Substitutions in a nanobody against a bacterial VCBS repeat-containing protein

The binder covers a stretch of helix and neighbouring loops on its target, a bacterial VCBS repeat-containing protein. This surface mixes nonpolar side chains with charged ones and exposed backbone.

Target: MKLFWIAMAMLALLAGCNQPAADSLADMELKAHIATIEQNLLDWARQNGGLYPETLNADLMKDGQNMALINPYDRTEMHPVAFTAGELAAGNVCYIAVHDGYEVKDYILLGFGEDMAAGQDMDGDGKPDGVIEVRRSSGVSAEKMRSMIEEMK

Starting nanobody: QVQLQESGGGLVQAGGSLRLSCAASGHTDSIYLTGWFRQAPGKEREFVGAITWGLGLTSYADSVKDRFTISRDNAKNTVYLEMNNLKPEDTAVYYCAAKLSGRGRVNIPESYDYWGQGTQVTVSS

Backbone model:
């Protein structure tokens, strides 16, 4: 478990270092934090019958040293935000629990960069949403993700 | 209130190696990353590389990426620039600088909050 986390974090860092024309170092750190949160969700699901939590809590927002993940843009603790948080989303994460009945069987994670005019158009409205990193469980298609995000607006 | 002091500059023959240090003091907990820049006579200040204090993520200018390595010792509040296979075109005053947040690009000098005084590196042919 610890070796897997270290290997995943090391691979993400190496991949970022091998892409010199792409991102700022703060953007690379944000993306690494989103990958860490996803690993924490996967570990949680293994302990909870393959189901995911309803919300991200503080324990899911920690690194492998049990330290809070830090927003690289403003140095505050990283925290969950609504998709519509605007400039307050920068350096933070939106978590969407995807239900099948009462059970959370899937998830979506969205990581926000500092530039709301850049990034992906997550809701398909023709305007970028500041999202620079997306993770989702295998049960969530791109179309389903877009539909759910649009409904949250 | 961060102070930065470079050291380790000097004269070295082409093909040689040199290690620069950037010691930080003051409110060092506020530092997000350290960048290295250089300025040759008659030229603009040029980005060399940077390292984040948290995860140790690095970025390098293409001209130095296979020859220079940036590392850190957070216990000593010191960042190092290890320069190998030095060339005459590496001759410059080398500066370290600190950014207090990850806002903006690492290769833009104006985005840095604090600067050291510089140390001269001279590479003879």
């Amino acid at each position: 478990m610890k070796l897997f986390w270290i290997a995943m974090a090391m691979l993400a860092l190496l991949a970022g270092c091998n892409q010199p024309a792409a991102d700022s170092l703060a953007d690379m750190e944000l993306k690494a934090h989103i990958a860490t949160i996803e690993q924490n969700l996967l570990d949680w699901a293994r302990q909870n019958g393959g189901l995911y939590p309803e919300t991200l809590n503080a324990d899911l927002m920690k690194d492998g040293q049990n330290m809070a993940l830090i927003n690289p843009y403003d140095r505050t603790e990283m925290h969950p935000v609504a998709f519509t948080a605007g400039e307050l989303a920068a350096g933070n994460v939106c978590y969407i629990a995807v239900h099948d009945g009462y059970e959370v069987k899937d998830y979506i994670l969205l990581g926000f960069g500092e530039d709301m005019a850049a990034g992906q158009d997550m809701d398909g409205d023709g305007k970028p949403d500041g999202v620079i990193e997306v993770r989702r469980s295998s049960g969530v298609s791109a179309e389903k993700m877009r539909s759910m995000i649009e409904e949250m607006k | 209130q961060v102070q930065l002091q470079e050291s380790g500059g000097g004269l070295v023959q082409a093909g040689g190696s040199l290690r620069l240090s950037c010691a930080a003091s003051g409110h060092t907990d506020s530092i997000y990353l350290t960048g290295w820049f250089r300025q040759a006579p008659g030229k603009e200040r040029e980005f060399v590389g940077a390292i984040t204090w948290g995860l140790g993520l690095t970025s390098y200018a293409d001209s130095v990426k296979d020859r220079f390595t940036i590392s850190r010792d957070n216990a000593k509040n010191t960042v190092y620039l290890e320069m190998n296979n030095l060339k005459p075109e590496d001759t410059a005053v080398y500066y370290c600088a600190a950014k207090l947040s990850g806002r903006g690009r690492v290769n833009i000098p104006e985005s840095y909050d604090y600067w050291g005084q510089g140390t001269q590196v001279t590479v003879s042919s």

The target's helix presents Leu25, Ala26, Met28 and Glu29, and its loops contribute Ala22, Pro72, Tyr73, Asp74, Arg75 and Glu114. Numbering runs sequentially along each chain, not by an antibody scheme. All structures and binding effects here come from computation, not measurement.

1. Binder Tyr32, in CDR1, lies against target Ala26, Glu29, Pro72 and Arg75 and hydrogen-bonds to Glu29. Binder Ser101, in CDR3, bonds to the backbone of target Tyr73. How do tyrosine 32 to phenylalanine and serine 101 to asparagine together affect complex formation? Prediction: It is disfavoured, and the starting design stays. No reliable bound structure emerges. Phenylalanine lacks the hydroxyl needed for the bond to target Glu29, but either substitution could be responsible.

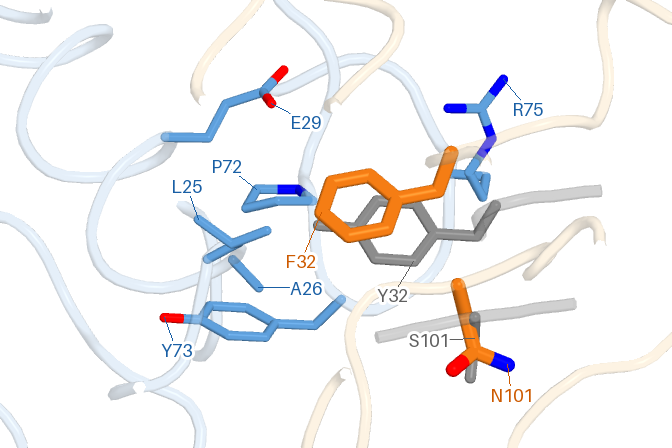
Tyrosine 32 to phenylalanine and serine 101 to asparagine near target Glu29 and Tyr73, with old side chains gray, new ones orange and target residues blue. These views use one predicted model apiece and draw its polar contacts as dashes; the text counts only contacts that most of the models share.

2. Binder Arg103 rests on target Tyr73 and Asp74 and hydrogen-bonds to the Tyr73 backbone. Is binding lower or higher after arginine 103 to tyrosine? Prediction: Far lower than for the starting design. The binder cannot be placed with confidence, perhaps because it gives up that bond and a positive charge beside an acidic residue.

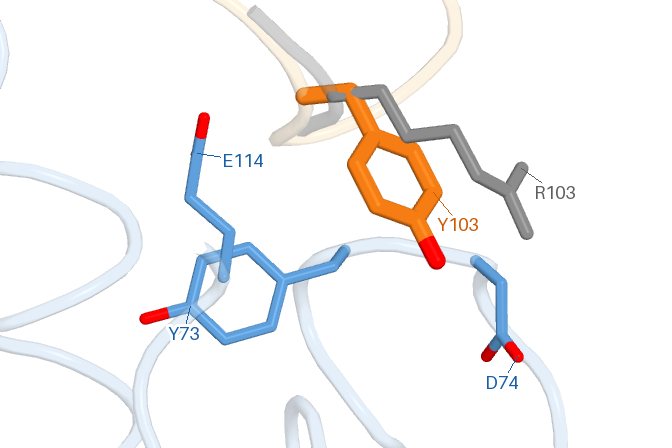
Arginine 103 to tyrosine, with target Tyr73, Asp74 and Glu114.

3. With only tyrosine 32 to phenylalanine, at the residue bonded to target Glu29, how does the candidate compare with the starting design? Prediction: It binds much more weakly. Its placement is uncertain, but only a hydroxyl is removed, which suggests that this version of the interface relies on the hydrogen bond.

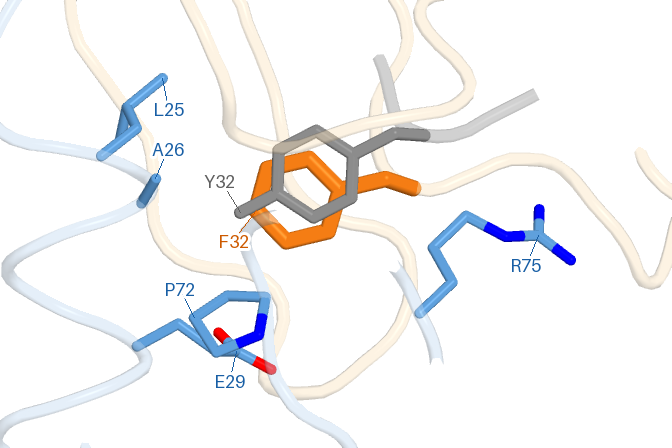
Tyrosine 32 to phenylalanine, with target Ala26, Glu29, Pro72 and Arg75.

4. Binder Ser59, in CDR2, sits against target Leu25. What does serine 59 to aspartate do to affinity? Prediction: Reduces it sharply, so the starting design stays. There is no dependable structure to inspect, though holding a charge against a nonpolar leucine may be costly.

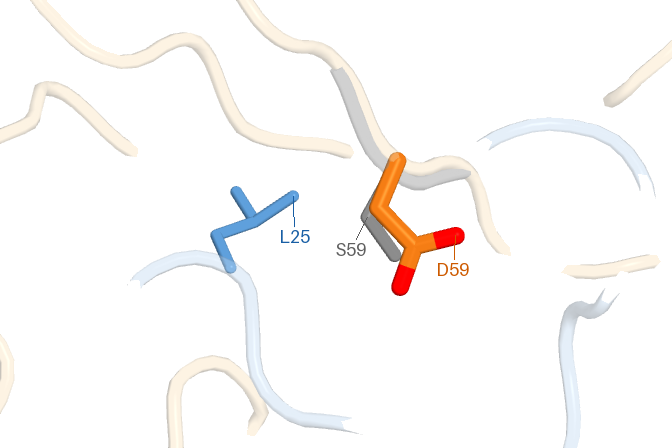
Serine 59 to aspartate, with target Leu25.

5. Binder Gly56, in CDR2, has no lasting target contact, while Arg103 touches target Tyr73 and Asp74. Is glycine 56 to arginine plus arginine 103 to tyrosine bad news for binding? Prediction: No, binding rises, and this becomes the best design so far. Binder Tyr103 lies against target Tyr73, Asp74 and Glu114, while binder Ser101 loses its hydrogen bond. Comparison with candidate 2 credits binder Arg56 for the turnaround, yet it makes no steady contact. Longer-range attraction to this acidic target is one possible reason.

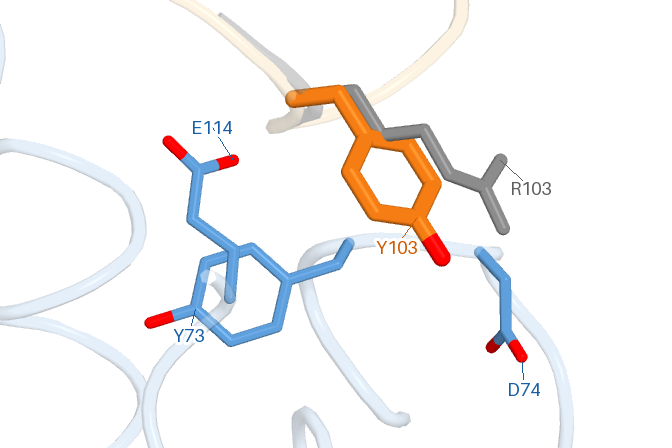
Arginine 103 to tyrosine, beside target Tyr73, Asp74 and Glu114.

6. Binder Ser59 now touches target Ala22 as well as Leu25. How does serine 59 to aspartate affect complex formation here? Prediction: It is strongly disfavoured relative to candidate 5. No clear binding position emerges, and the nonpolar neighbours may again suit a carboxylate poorly.

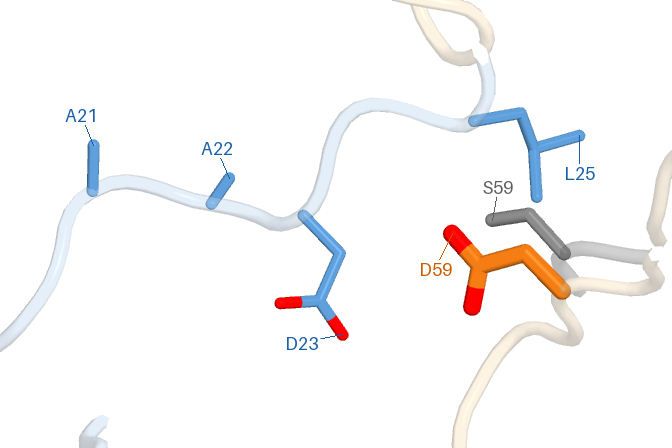
Serine 59 to aspartate, with target Ala22, Asp23 and Leu25.

7. Binder Tyr32 bonds to target Glu29, and binder Thr52, Ser59 and Val106 gather around target Leu25. Is binding lower or higher after tyrosine 32 to aspartate, threonine 52 to tyrosine, serine 59 to glycine and valine 106 to phenylalanine? Prediction: Far lower than for candidate 5. The new contacts are unresolved. Larger rings could crowd target Leu25, and aspartate could repel target Glu29, but these effects cannot be separated.

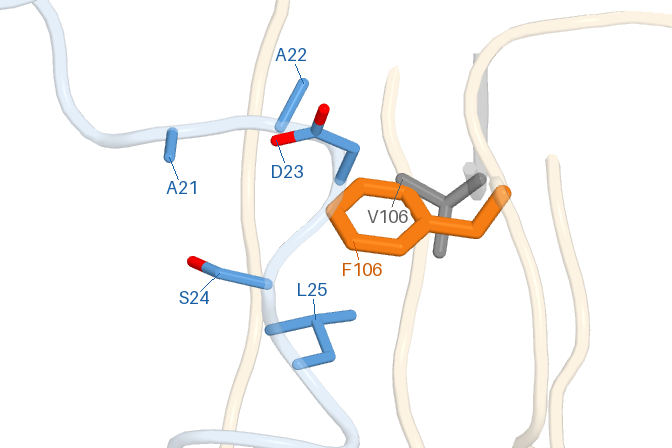
Valine 106 to phenylalanine, with target Ala21 through Leu25.

8. Binder Ser101 now only grazes target Pro72 and Tyr73. With serine 101 to asparagine, how does binding compare with the best design so far? Prediction: It is tighter, and the asparagine is carried forward. The new side chain brushes the same residues just as lightly, so the contacts do not explain the gain.

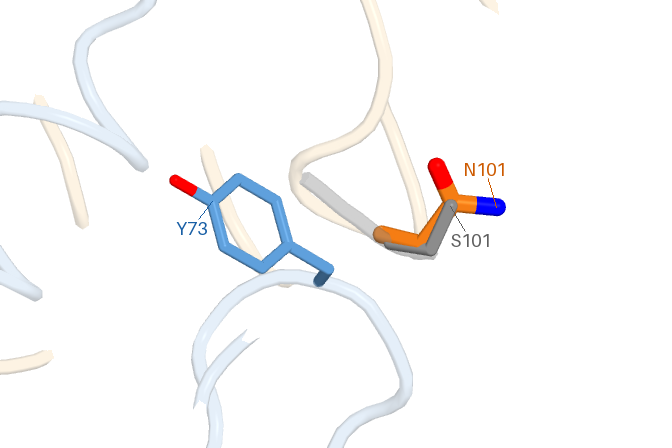
Serine 101 to asparagine, with target Tyr73.

9. Binder Leu55 lies against target Glu29. Binder Ser59 and Val106 touch target Leu25, which binder Ile51 only skims. What do isoleucine 51 to threonine, leucine 55 to aspartate, serine 59 to aspartate and valine 106 to arginine do to affinity? Prediction: Reduce it greatly, leaving candidate 8 in place. The complex is poorly defined. Plausible causes include an acid facing target Glu29 and charges surrounding target Leu25.

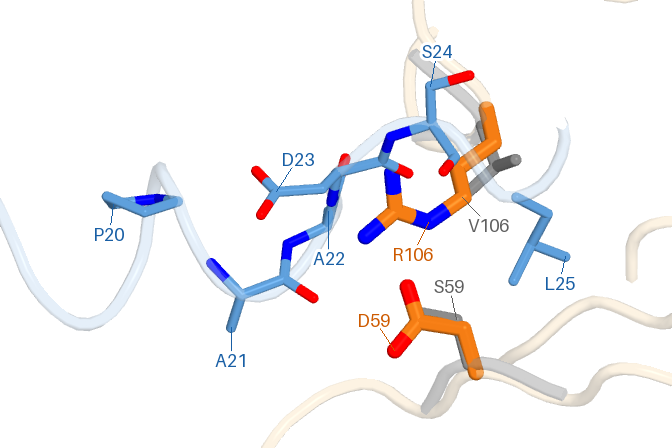
Valine 106 to arginine and serine 59 to aspartate, with target Pro20 through Leu25.

10. In candidate 8, binder Tyr32 keeps its original contacts, including the bond to target Glu29. Is tyrosine 32 to phenylalanine bad news here? Prediction: Yes, binding suffers badly. No trustworthy arrangement is found, and the hydroxyl again appears important in these surroundings.

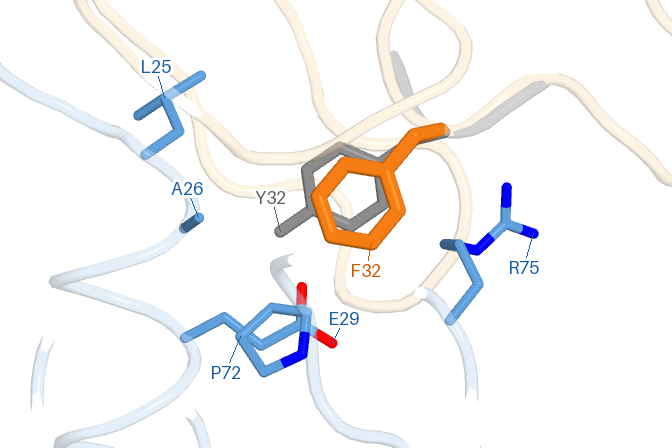
Tyrosine 32 to phenylalanine, beside target Glu29, Pro72 and Arg75.

11. Binder Leu57 touches target Met28 and Glu29, and binder Ser59 touches target Leu25. Binder Gly102 bonds backbone to backbone with target Pro72 and Tyr73, while binder Tyr103 covers target Tyr73, Asp74 and Glu114. How does complex formation respond to leucine 57 to isoleucine, serine 59 to aspartate, glycine 102 to aspartate and tyrosine 103 to tryptophan? Prediction: It is strongly disfavoured relative to candidate 8. The geometry is uncertain. Replacing the glycine may disturb the close backbone pairing, although any of the substitutions could contribute.

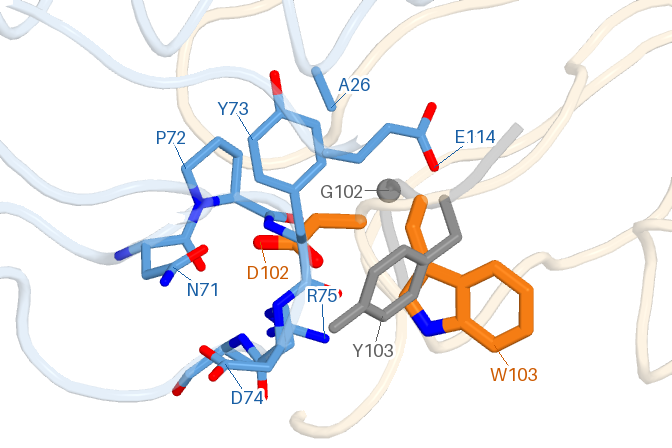
Glycine 102 to aspartate and tyrosine 103 to tryptophan, with target Pro72, Tyr73, Asp74 and Glu114.

12. Binder Thr52, Ser59 and Val106 meet target Leu25, and binder Asn101 brushes target Pro72 and Tyr73. Is binding lower or higher after threonine 52 to tryptophan, serine 59 to alanine, asparagine 101 to histidine and valine 106 to alanine? Prediction: Far lower than for candidate 8. Without a reliable structure, one guess is that added bulk at 52 and lost bulk at 106 spoil the fit around target Leu25.

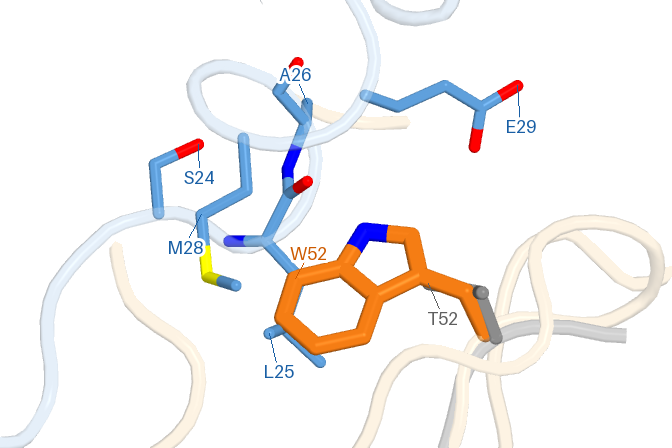
Threonine 52 to tryptophan, with target Leu25, Met28 and Glu29.

13. With serine 59 to aspartate alone, at the contact with target Leu25, how does binding compare with candidate 8? Prediction: It is weaker, so the serine stays. This time the aspartate is modelled against target Leu25. It apparently fits, so the cost may come from partly shielding its charge from water.

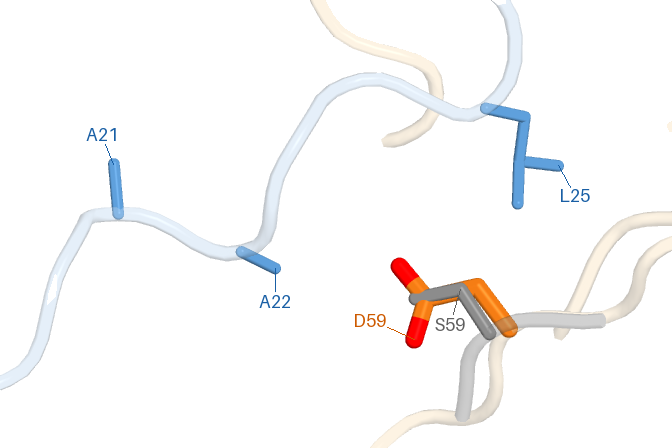
Serine 59 to aspartate, with target Ala21, Ala22 and Leu25.

14. The backbones of binder Leu100 and Gly104 hydrogen-bond to target Arg75 and Glu114, respectively. What do leucine 100 to isoleucine and glycine 104 to leucine do to affinity? Prediction: Reduce it steeply from that of candidate 8. The binder finds no settled position. Branching near the backbone, or bulk in place of glycine, may distort CDR3.

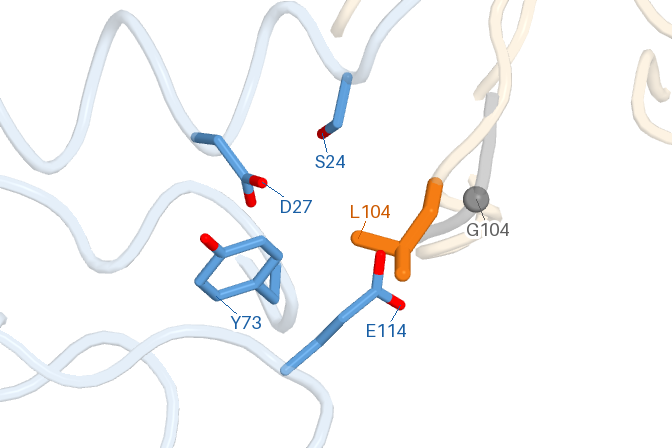
Glycine 104 to leucine, with target Ser24, Asp27, Tyr73 and Glu114.

15. Binder Tyr32 bonds to target Glu29. Binder Ser59 touches target Leu25, binder Leu33 grazes it, and binder Ser111 has no steady contact. Is combining tyrosine 32 to phenylalanine, leucine 33 to alanine, serine 59 to aspartate and serine 111 to aspartate bad news? Prediction: No, binding rises, making this the best design so far. Binder Phe32 lies on target Leu25, Ala26 and Pro72, and binder Asp59 on target Leu25. Binder Ala33 and Asp111 make no lasting contact. Target Glu29 gains hydrogen bonds from binder Thr52 and the Leu55 backbone, while target Arg75 loses those from the binder's Ser30 and Leu100 backbones. CDR2 seems to take over the hydroxyl's job, which may make phenylalanine acceptable, but no single substitution can take the credit.

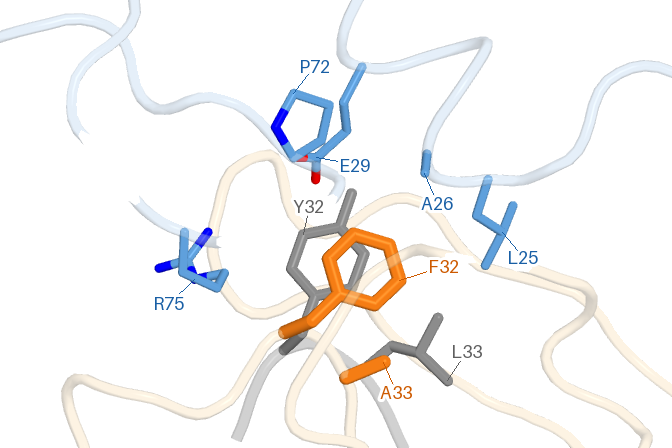
Tyrosine 32 to phenylalanine and leucine 33 to alanine, with target Leu25, Ala26, Glu29 and Pro72.

16. Binder Phe32 spans target Leu25, Ala26 and Pro72. How does phenylalanine 32 to serine affect complex formation? Prediction: It is strongly disfavoured relative to candidate 15. No convincing complex appears, and a small polar side chain probably cannot replace the ring on this nonpolar patch.

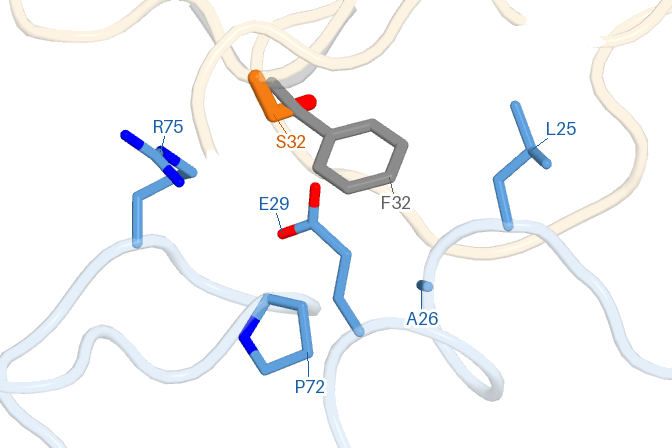
Phenylalanine 32 to serine, with target Leu25, Ala26 and Pro72.

17. Binder Gly54 and Leu100 lightly touch target Glu29 and Arg75, respectively. Binder Leu57 rests on target Met28 and Glu29, and binder Gly102 pairs with the backbone of target Pro72 and Tyr73. Is binding lower or higher after glycine 54 to serine, leucine 57 to isoleucine, leucine 100 to tryptophan and glycine 102 to serine? Prediction: Far lower than for candidate 15. The contacts cannot be assigned. As in candidate 11, binder positions 57 and 102 both change, which casts suspicion on them without isolating either.

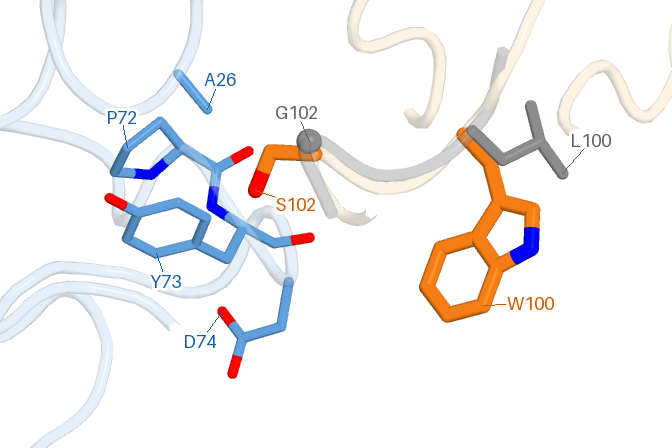
Glycine 102 to serine and leucine 100 to tryptophan, with target Ala26, Pro72, Tyr73 and Asp74.

Candidate 15 is the best overall, with a confidently modelled interface and far better predicted binding than the start. It carries Phe32, Ala33, Arg56, Asp59, Asn101, Tyr103 and Asp111.

Final nanobody: QVQLQESGGGLVQAGGSLRLSCAASGHTDSIFATGWFRQAPGKEREFVGAITWGLRLTDYADSVKDRFTISRDNAKNTVYLEMNNLKPEDTAVYYCAAKLNGYGRVNIPEDYDYWGQGTQVTVSS

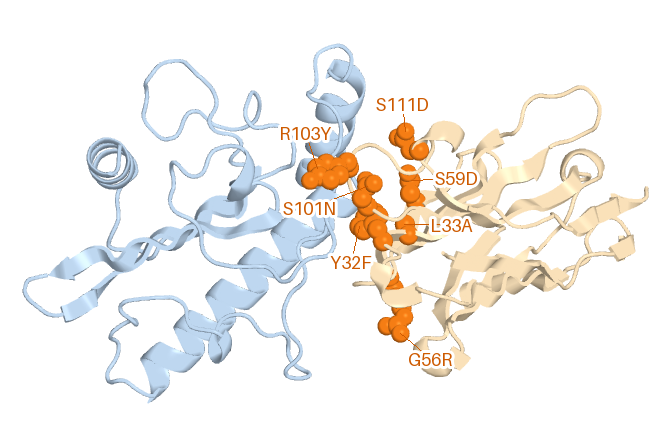
The whole final complex, with the target pale blue, the binder pale orange and side chains that differ from the start as orange spheres.

What does this target want from a binder? Along the helix, the predictions favour an aromatic ring at binder position 32, compact Thr52 and Val106 against target Leu25, and leucines at binder positions 55 and 57 across target Met28, Glu29 and His33. They also favour a hydrogen-bond partner for target Glu29, supplied by either binder Tyr32 or CDR2.

At the loops, the favoured design keeps binder Gly102 and Gly104, whose backbones bond to target Pro72, Tyr73 and Glu114, and binder Arg105, which bonds to the backbone of target Ala22 and Asp23. Binder Tyr103 lies on target Tyr73 and Glu114, but is favoured only in the company of binder Arg56.

The predictions argue against a small polar residue at binder position 32 and, more tentatively, against crowding target Leu25 or replacing the CDR3 glycines. Binder Phe32 and Asp59 each lower predicted binding alone, yet both belong to the best combination, so each side chain has to be judged together with the rest of the design.